The target is a SPOR domain-containing protein from Actinomycetes, or possibly one domain of it. Its site combines helices bearing charged and aromatic side chains with neighbouring strands and loops.

Target sequence: MPPERLFEIQIGFYATEEDAAQLTEGWTRLLDGRAVPYQLSVARQENSAATPLAEYYEDLPRQWRFGHPEADPGSRRIHQVRVGLLASRPQMDVLRDELTRVICPDPEHNSPCAVPWESGYTDSEESADTTDDLNQRYGHLL

The starting design is a 63-residue minibinder: MKEEIEFLIELFEFIIKMFKKYLESKNDDDVEKNPEPSLANIIFYLRLLIYRFEKVIEKLKEE

Backbone model:
Amino acid sequence: MPPERLFEIQIGFYATEEDAAQLTEGWTRLLDGRAVPYQLSVARQENSAATPLAEYYEDLPRQWRFGHPEADPGSRRIHQVRVGLLASRPQMDVLRDELTRVICPDPEHNSPCAVPWESGYTDSEESADTTDDLNQRYGHLL
Amino acid sequence: MKEEIEFLIELFEFIIKMFKKYLESKNDDDVEKNPEPSLANIIFYLRLLIYRFEKVIEKLKEE
Repeated sequence: MPPERLFEIQIGFYATEEDAAQLTEGWTRLLDGRAVPYQLSVARQENSAATPLAEYYEDLPRQWRFGHPEADPGSRRIHQVRVGLLASRPQMDVLRDELTRVICPDPEHNSPCAVPWESGYTDSEESADTTDDLNQRYGHLL
Repeated sequence: MKEEIEFLIELFEFIIKMFKKYLESKNDDDVEKNPEPSLANIIFYLRLLIYRFEKVIEKLKEE
């Protein structure tokens, strides 16, 4: 059995508050249905143009503009969901794919994403800095 | 026409950026610094580019 360790899965997304709430509910149901310790949190950009979240995910509003050139983005804001996990690497890979399926039901992208998104993850064993950061955030899952 | 060409230029640059981000996500050294775009999503924007480019060609043939 592969060793378990701390991970954080990140998904940035460009959404209305209604979309964000529905996605968060869907992600929570998915994770509750798995037998892995987790902690889910969601952050949203402030109205300030200089927020780190907006800079990190700057390509998401661009995805909207190219995919929906005649549509007003309305109240859309950049959000980030963080899912702290105690899992093996293969379990993390599977969960990452499953989490993205919630926001991206068409894996072939035959149309523009209704909610633009990008993903990533942090592995606690990648460096001393990531070990310390994830232990501080998610040590309670151990 | 100008606006159409400007849209094409911006879309080209965006697609290049997304491919670079995808490749960087496959290198261990910098994976955690940039978000990873979906490869399937990048391919969608390539198809969009082809469609928009064909529309420009059609307009040029009419002139």

All structures and outcomes here are computed, so each verdict reflects a predicted interface rather than a measured affinity. Mutations are made in the current lead, the best binder so far. Residues cited with numbers below 50 are the binder's, and the rest are the target's.

Problem. Binder Glu32, in the loop, grazes target Tyr56. Tyr45, in the second helix, lies against Gln63 and Phe66 and hydrogen-bonds to the Gln63 backbone. How does E32G+Y45F compare with the start?

Solution. It scores above the start and becomes the current lead. The Gly32 backbone hydrogen-bonds to Tyr56, Val31 reaches Glu126, and Phe45 keeps the packing without the hydrogen bond. Glycine may let the loop settle closer, though either mutation could be responsible.

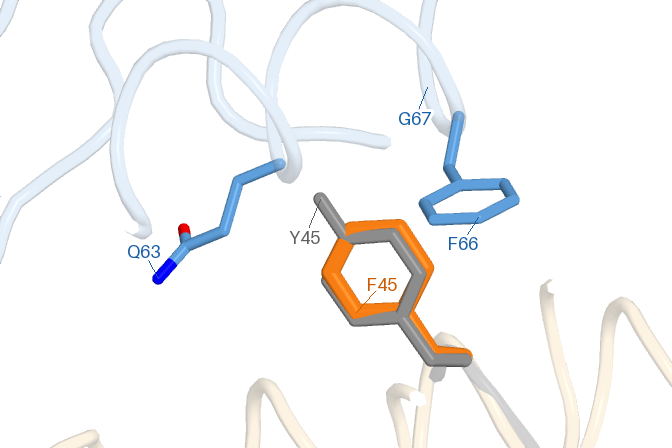
Y45F, with the old side chain gray, the new one orange, and target Gln63, Phe66 and Gly67 blue. Dashes in these pictures mark polar contacts in a single prediction; only those that persist from model to model count as bonds in the text.

Problem. Binder Phe45 rests on target Gln63 and Phe66, while Arg47 skims the loop from Glu108 to Asn110. What does F45S+R47W do?

Solution. This mutant scores below the current lead. Ser45 hydrogen-bonds to Gln63 but leaves Phe66, and Trp47 finds no lasting partner. The new bond probably cannot replace the aromatic packing.

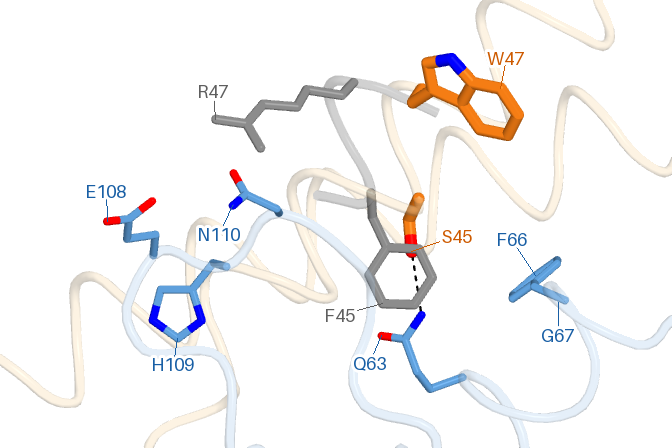
F45S+R47W beside target Gln63, Phe66 and Glu108 to Asn110.

Problem. Binder Phe14, in the first helix, spans target Asp59, Arg62, Gln63 and Phe66. Phe44, in the second, covers the loop from His109 to Pro112. How does F14D+F44S fare?

Solution. It scores far below the current lead, and the binder shifts position. Asp14 forms a salt bridge with Arg62 and still touches Phe66, while Ser44 reaches only Ser111 and Pro112. Losing two broad nonpolar surfaces likely outweighs the added charge pair.

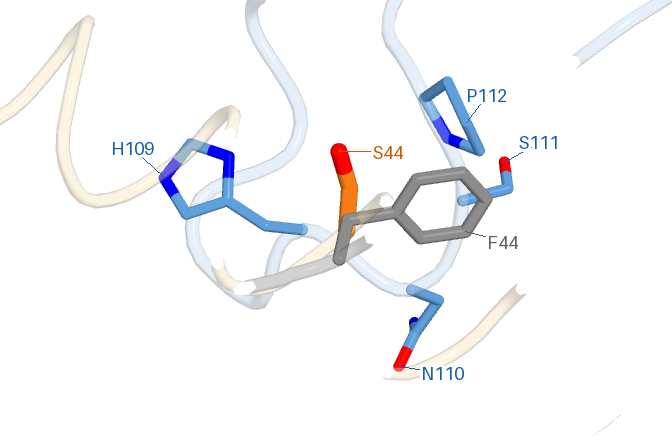
F44S against target His109 to Pro112.

Problem. Binder loop residue Ser38 touches target Trp117, and Phe44 lies along His109 to Pro112. What follows from S38T+F44L?

Solution. The pair scores far below the current lead. Thr38 has no stable contact, Leu44 keeps only Ser111 and Pro112, and the binder loop loses its hold on Tyr56 and Tyr57. Threonine's branch may disturb that loop, and leucine seems to cover less than a ring does.

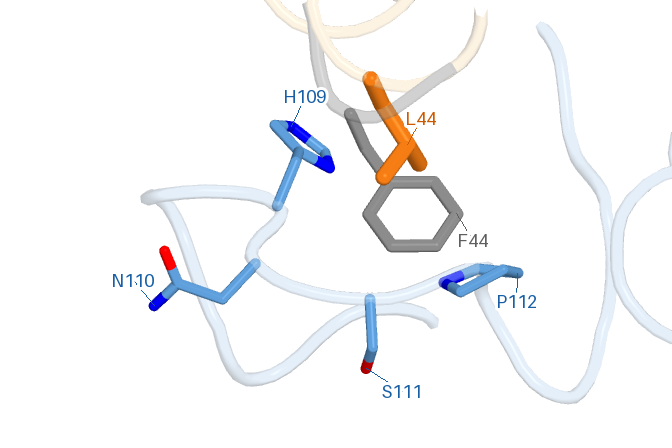
F44L beside target His109, Asn110, Ser111 and Pro112.

Problem. Binder Phe14 covers the target helix around Arg62. Glu36, in the loop, makes a salt bridge with Arg96 and a backbone hydrogen bond with Ser119. Where does F14N+E36H land?

Solution. It lands far below the current lead. Asn14 touches only Phe66, while His36 keeps the backbone bond but trades the salt bridge for a hydrogen bond. Reduced packing and weaker charge attraction may both contribute.

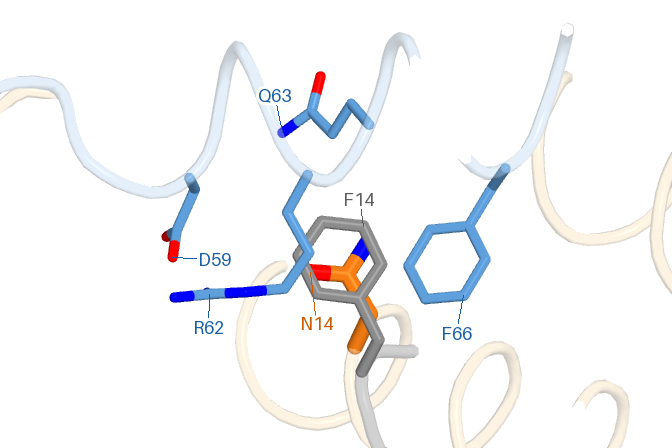
F14N facing target Asp59, Arg62, Gln63 and Phe66.

Problem. Binder loop residue Pro37 brushes target Glu118, and Asn41, in the second helix, hydrogen-bonds to Gln63 and His109. What is the effect of P37D+N41M?

Solution. The mutant scores far below the current lead. Asp37 pairs with Arg101, and both new residues contact His109 and Trp117, but the binder moves and its loop lets go of Tyr56 and Tyr57. The new contacts apparently come at the expense of the original seating.

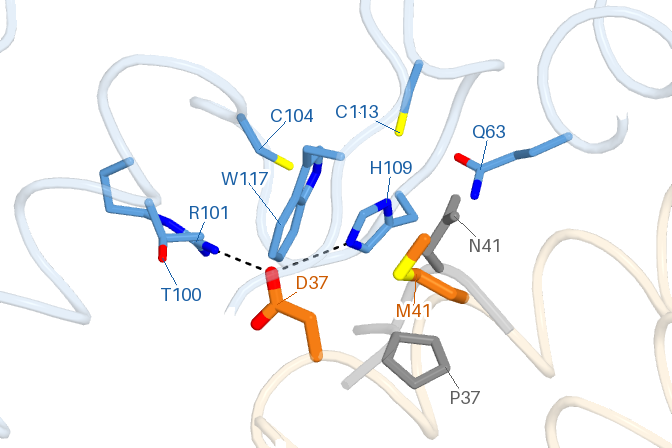
P37D+N41M among target Gln63, Arg101, His109 and Trp117.

Problem. Binder Glu10, in the first helix, leans on target Phe66, and Ala40, in the second, meets His109. How does E10L+A40L compare?

Solution. It scores far below the current lead, and the binder cannot be placed reliably. Leucine may be too bulky for the space alanine fills, but there are no trustworthy contacts to confirm this.

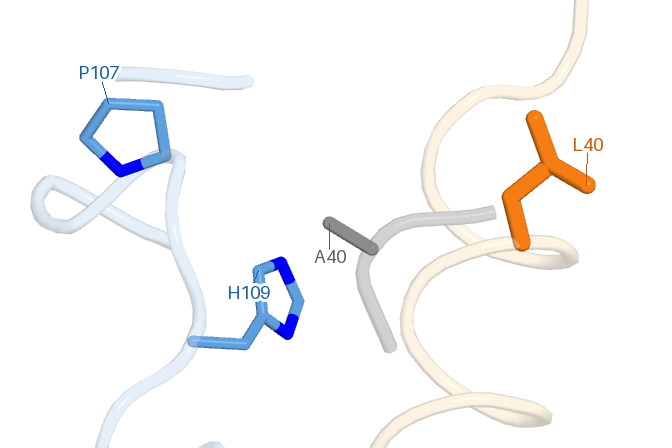
A40L overlaid on the earlier design's pose, near target Pro107 and His109.

Problem. Binder Leu11 and Phe14 share target Phe66, with Phe14 also reaching Asp59, Arg62 and Gln63. What happens with L11V+F14G?

Solution. This mutant falls far below the current lead, with no dependable model of the complex. Both mutations remove nonpolar surface, and glycine may also loosen the first helix.

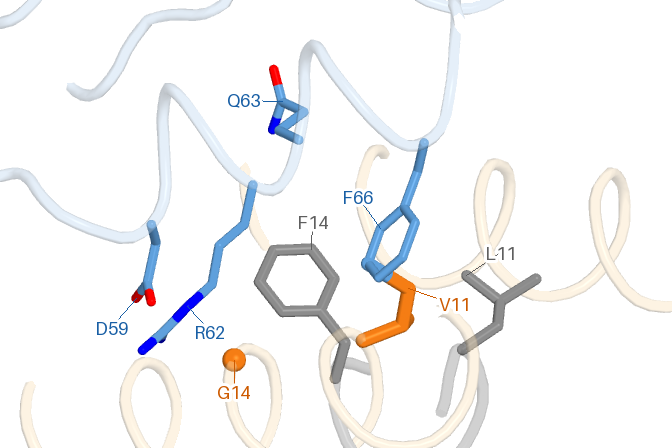
L11V+F14G opposite target Asp59, Arg62, Gln63 and Phe66.

Problem. In the binder loop, Pro35 nestles against target Tyr56, Tyr57 and Glu118, while Glu36 bonds with Arg96 and Ser119. How does P35I+E36A score?

Solution. It scores below the current lead. Ile35 retains proline's partners and adds Ser119, whereas Ala36 keeps only the backbone bond to Ser119. The missing Arg96 salt bridge is a plausible cause, as is the loss of proline's rigidity.

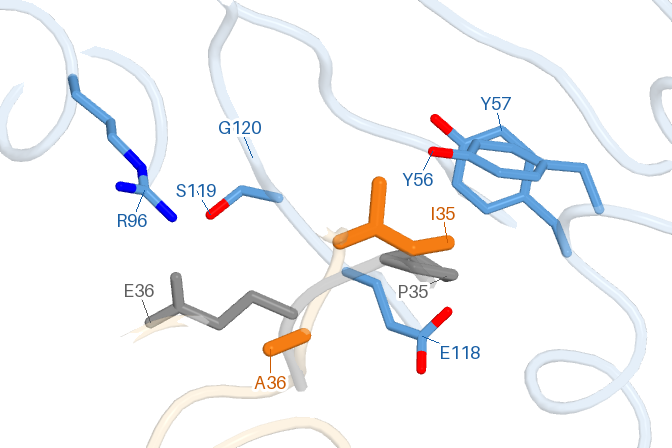
P35I+E36A with target Tyr56, Tyr57, Arg96, Glu118 and Ser119.

Problem. Binder Phe14 lies across the target helix from Asp59 to Phe66, and Asn41 links Gln63 and His109. What comes of F14S+N41H?

Solution. The result is far below the current lead, and the binder's placement is uncertain. Serine presumably cannot supply the ring's packing, and histidine may crowd position 41.

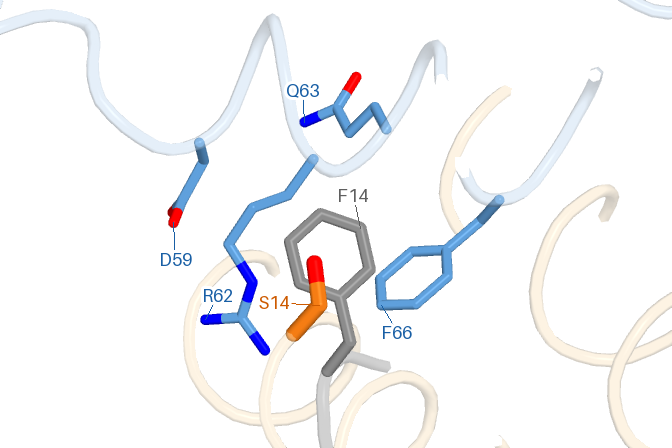
F14S near target Asp59, Arg62, Gln63 and Phe66.

Problem. Binder loop residue Val31 touches target Glu126, while Asn41 hydrogen-bonds to Gln63 and His109. How does V31K+N41A fare?

Solution. It scores above the current lead and takes its place. Lys31 forms a salt bridge with Glu126, lies along Tyr121 and hydrogen-bonds to that residue's backbone. Ala41 merely grazes Gln63. The lysine's contacts plausibly outweigh the lost asparagine bonds, although neither mutation is tested alone.

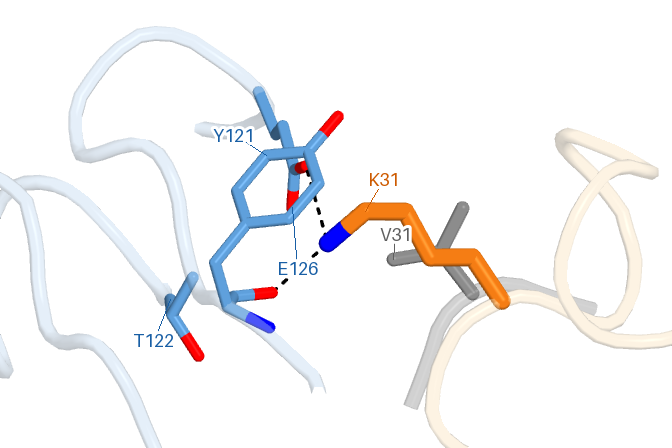
V31K beside target Tyr121, Thr122 and Glu126.

Problem. Binder Phe14 contacts target Asp59, Arg62, Gln63 and Phe66, and Lys31 engages Tyr121 and Glu126. What does F14L+K31G do?

Solution. This pair scores below the current lead. Leu14 keeps all of those partners except Asp59, but Gly31 only brushes Tyr121, and binder Asp30 now sits near the like-charged Glu126. Removing the lysine looks like the larger cost.

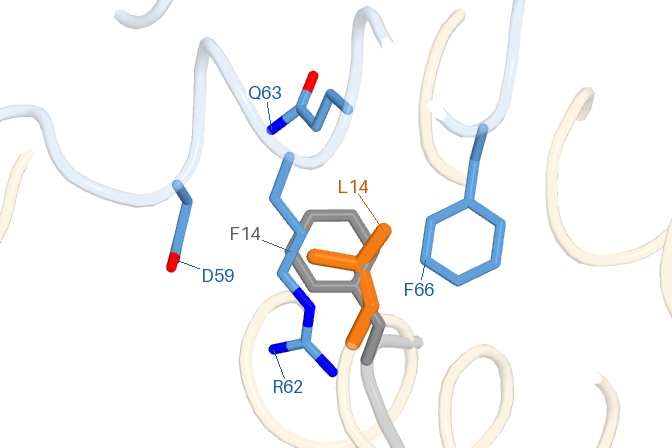
F14L against target Asp59, Arg62, Gln63 and Phe66.

Problem. Binder Phe7, in the first helix, meets target Phe66, while Glu36 holds Arg96 and the Ser119 backbone. Where does F7W+E36A stand?

Solution. It scores far below the current lead. Trp7 still meets Phe66 and Ala36 keeps the backbone bond, but the Arg96 salt bridge disappears and Lys31 loses its packing against Tyr121 and Glu126. Glu36 may help hold the whole loop in register.

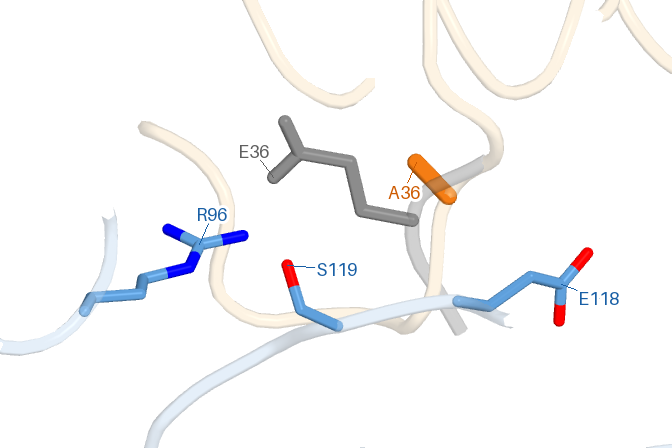
E36A near target Arg96, Glu118 and Ser119.

Problem. Binder Phe14 sits on the target helix around Arg62, and Phe44 now touches Asn110, Ser111 and Pro112. How does F14L+F44W compare?

Solution. It scores about level with the current lead, which stays in place. Leu14 retains every partner of phenylalanine, and Trp44 exchanges Asn110 for Gly67. Both seem to preserve enough nonpolar coverage, which also points to K31G as the main cost in F14L+K31G.

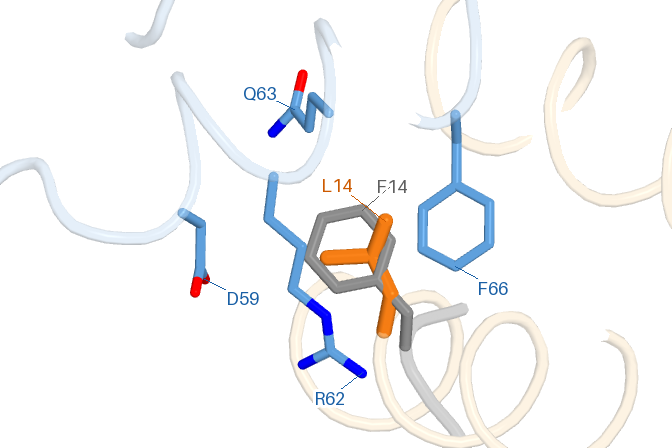
F14L with target Asp59, Arg62, Gln63 and Phe66.

Problem. Binder loop residue Lys33 makes only glancing contact with target Tyr56, while Phe44 covers Asn110 to Pro112. What results from K33P+F44W?

Solution. The mutant comes in below the current lead. Trp44 again reaches Gly67, Ser111 and Pro112. Pro33 takes over the backbone bond to Tyr56 from Gly32, and Lys31 loses packing with Glu126. Since F44W is tolerated alongside F14L, proline's constraint on the loop is the likelier cause.

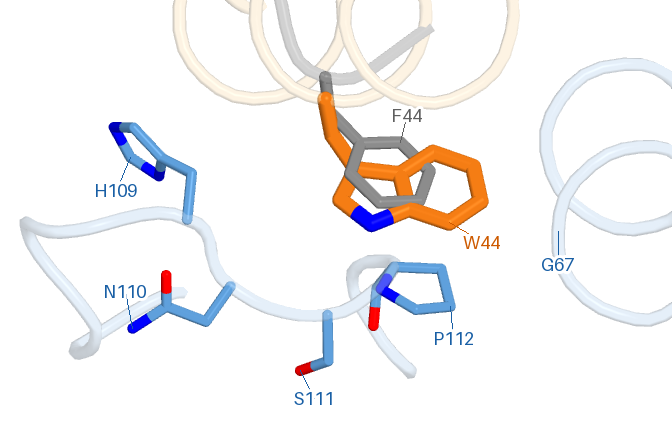
F44W beside target Gly67 and His109 to Pro112.

Problem. Binder Phe14 spans target Asp59 to Phe66, and Lys17, a helical turn away, forms salt bridges with Glu58 and Asp59 while lying near Arg62. How does F14K+K17H score?

Solution. It scores far below the current lead. Lys14 pairs with Asp59 and touches Phe66, but no longer covers Arg62 or Gln63. His17 offers just a hydrogen bond to Asp59. Relocating the positive charge apparently replaces neither the ring nor the original bridges.

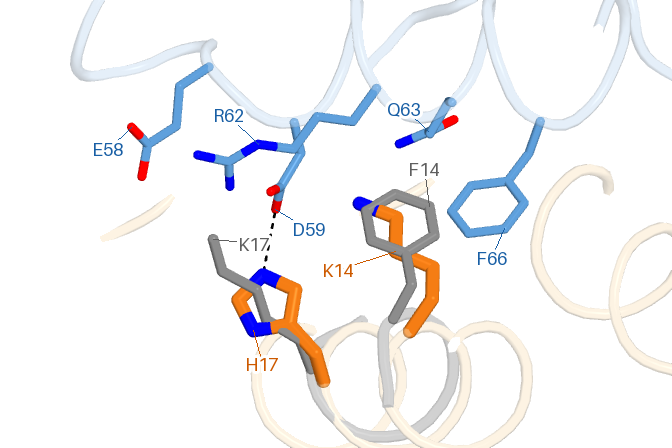
F14K+K17H facing target Glu58, Asp59, Arg62, Gln63 and Phe66.

Problem. Binder Phe7 and Phe14 both touch target Phe66, and Phe14 extends to Asp59, Arg62 and Gln63. What is the effect of F7W+F14L?

Solution. There is essentially no change, so the current lead is kept. Both new side chains retain the old partners, although Glu10 slips off Phe66. Sizeable hydrophobic residues seem sufficient at these positions.

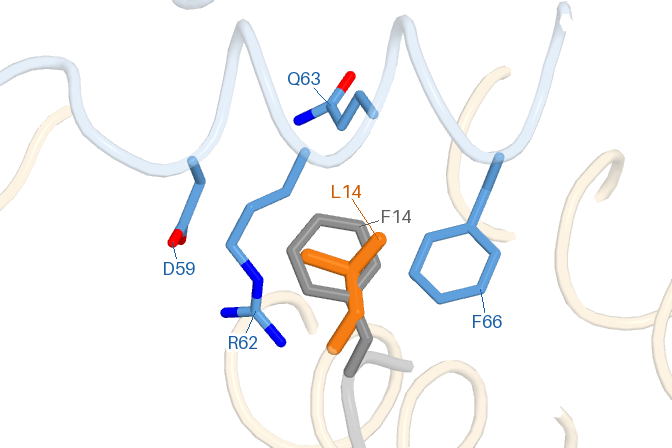
F14L opposite target Asp59, Arg62, Gln63 and Phe66.

Problem. Binder Lys21, in the first helix, makes salt bridges with target Asp59 and Glu118, while the Gly32 backbone bonds to Tyr56. How does K21Y+G32Y fare?

Solution. It scores far below the current lead, and no reliable arrangement emerges. Tyr21 lacks the charge to pair with the acids and Tyr32 may obstruct the loop, but both explanations rest on chemistry alone.

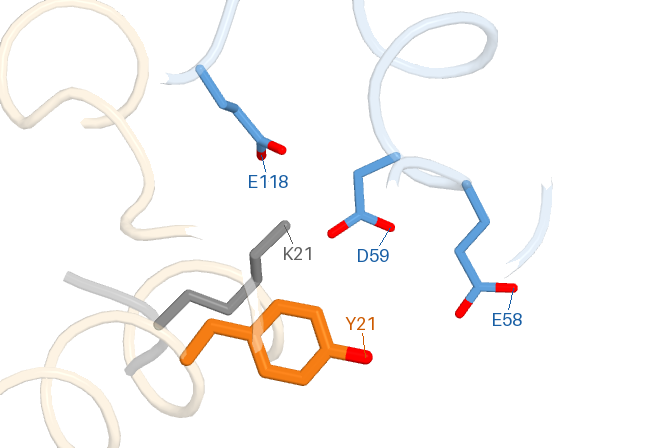
K21Y near target Glu58, Asp59 and Glu118.

Problem. Binder Ser38 sits against target Trp117, and Ala40 against His109. What happens with S38V+A40T?

Solution. This mutant scores far below the current lead. Thr40 adds a hydrogen bond to His109, but Val38 loses Trp117, the binder shifts, and the bonds from Lys31 to Tyr121 and Gly32 to Tyr56 break. Branched side chains may fit poorly where the loop joins the second helix.

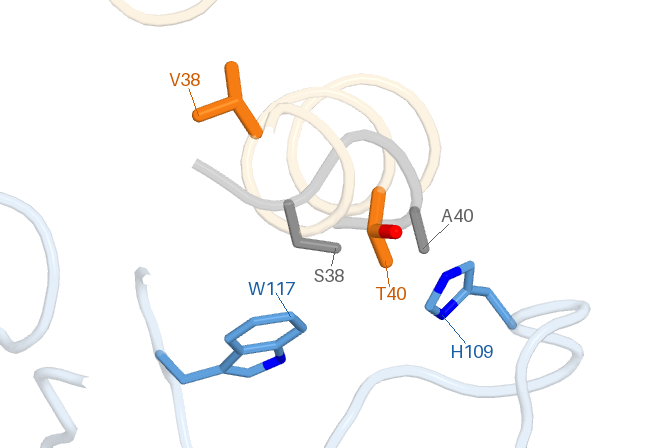
S38V+A40T beside target His109 and Trp117.

The best design overall carries V31K+E32G+N41A+Y45F. It scores far above the start, and its interface is predicted with confidence.

Final sequence: MKEEIEFLIELFEFIIKMFKKYLESKNDDDKGKNPEPSLAAIIFFLRLLIYRFEKVIEKLKEE

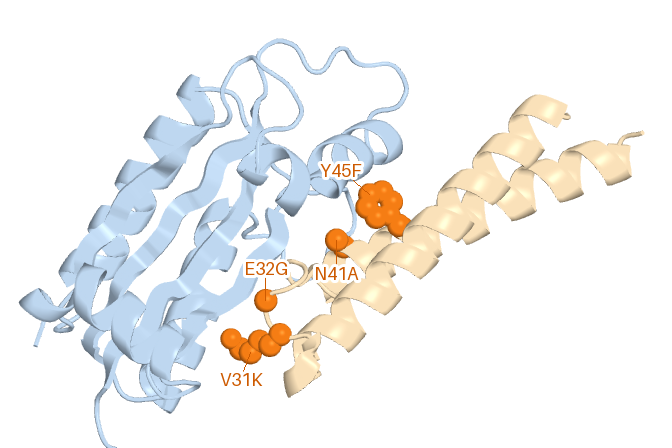
The final complex, with the target pale blue, the binder pale orange and side chains that differ from the start as orange spheres.

Against this target, the predictions favor hydrophobic coverage of the helix around Gln63 and Phe66, supplied by binder Phe7, Leu11, Phe14 and Phe45. Position 14 tolerates leucine, whereas every mutant with glycine or a polar or charged residue there scores far lower. Position 44 appears to suit an aromatic ring over target Ser111 and Pro112. Because the mutations come in pairs, these preferences for single positions are inferences.

Around that patch, the predictions favor complementary charges: binder Lys17 and Lys21 facing target Glu58, Asp59 and Glu118, Lys31 facing Glu126, and Glu36 facing Arg96. They also favor Gly32 and Pro35 against target Tyr56, and small side chains at binder positions 38, 40 and 41. The changes to avoid are stripping the hydrophobic patch, removing those salt bridges, and adding bulk or branching near target His109 and Trp117, even when doing so creates a new contact.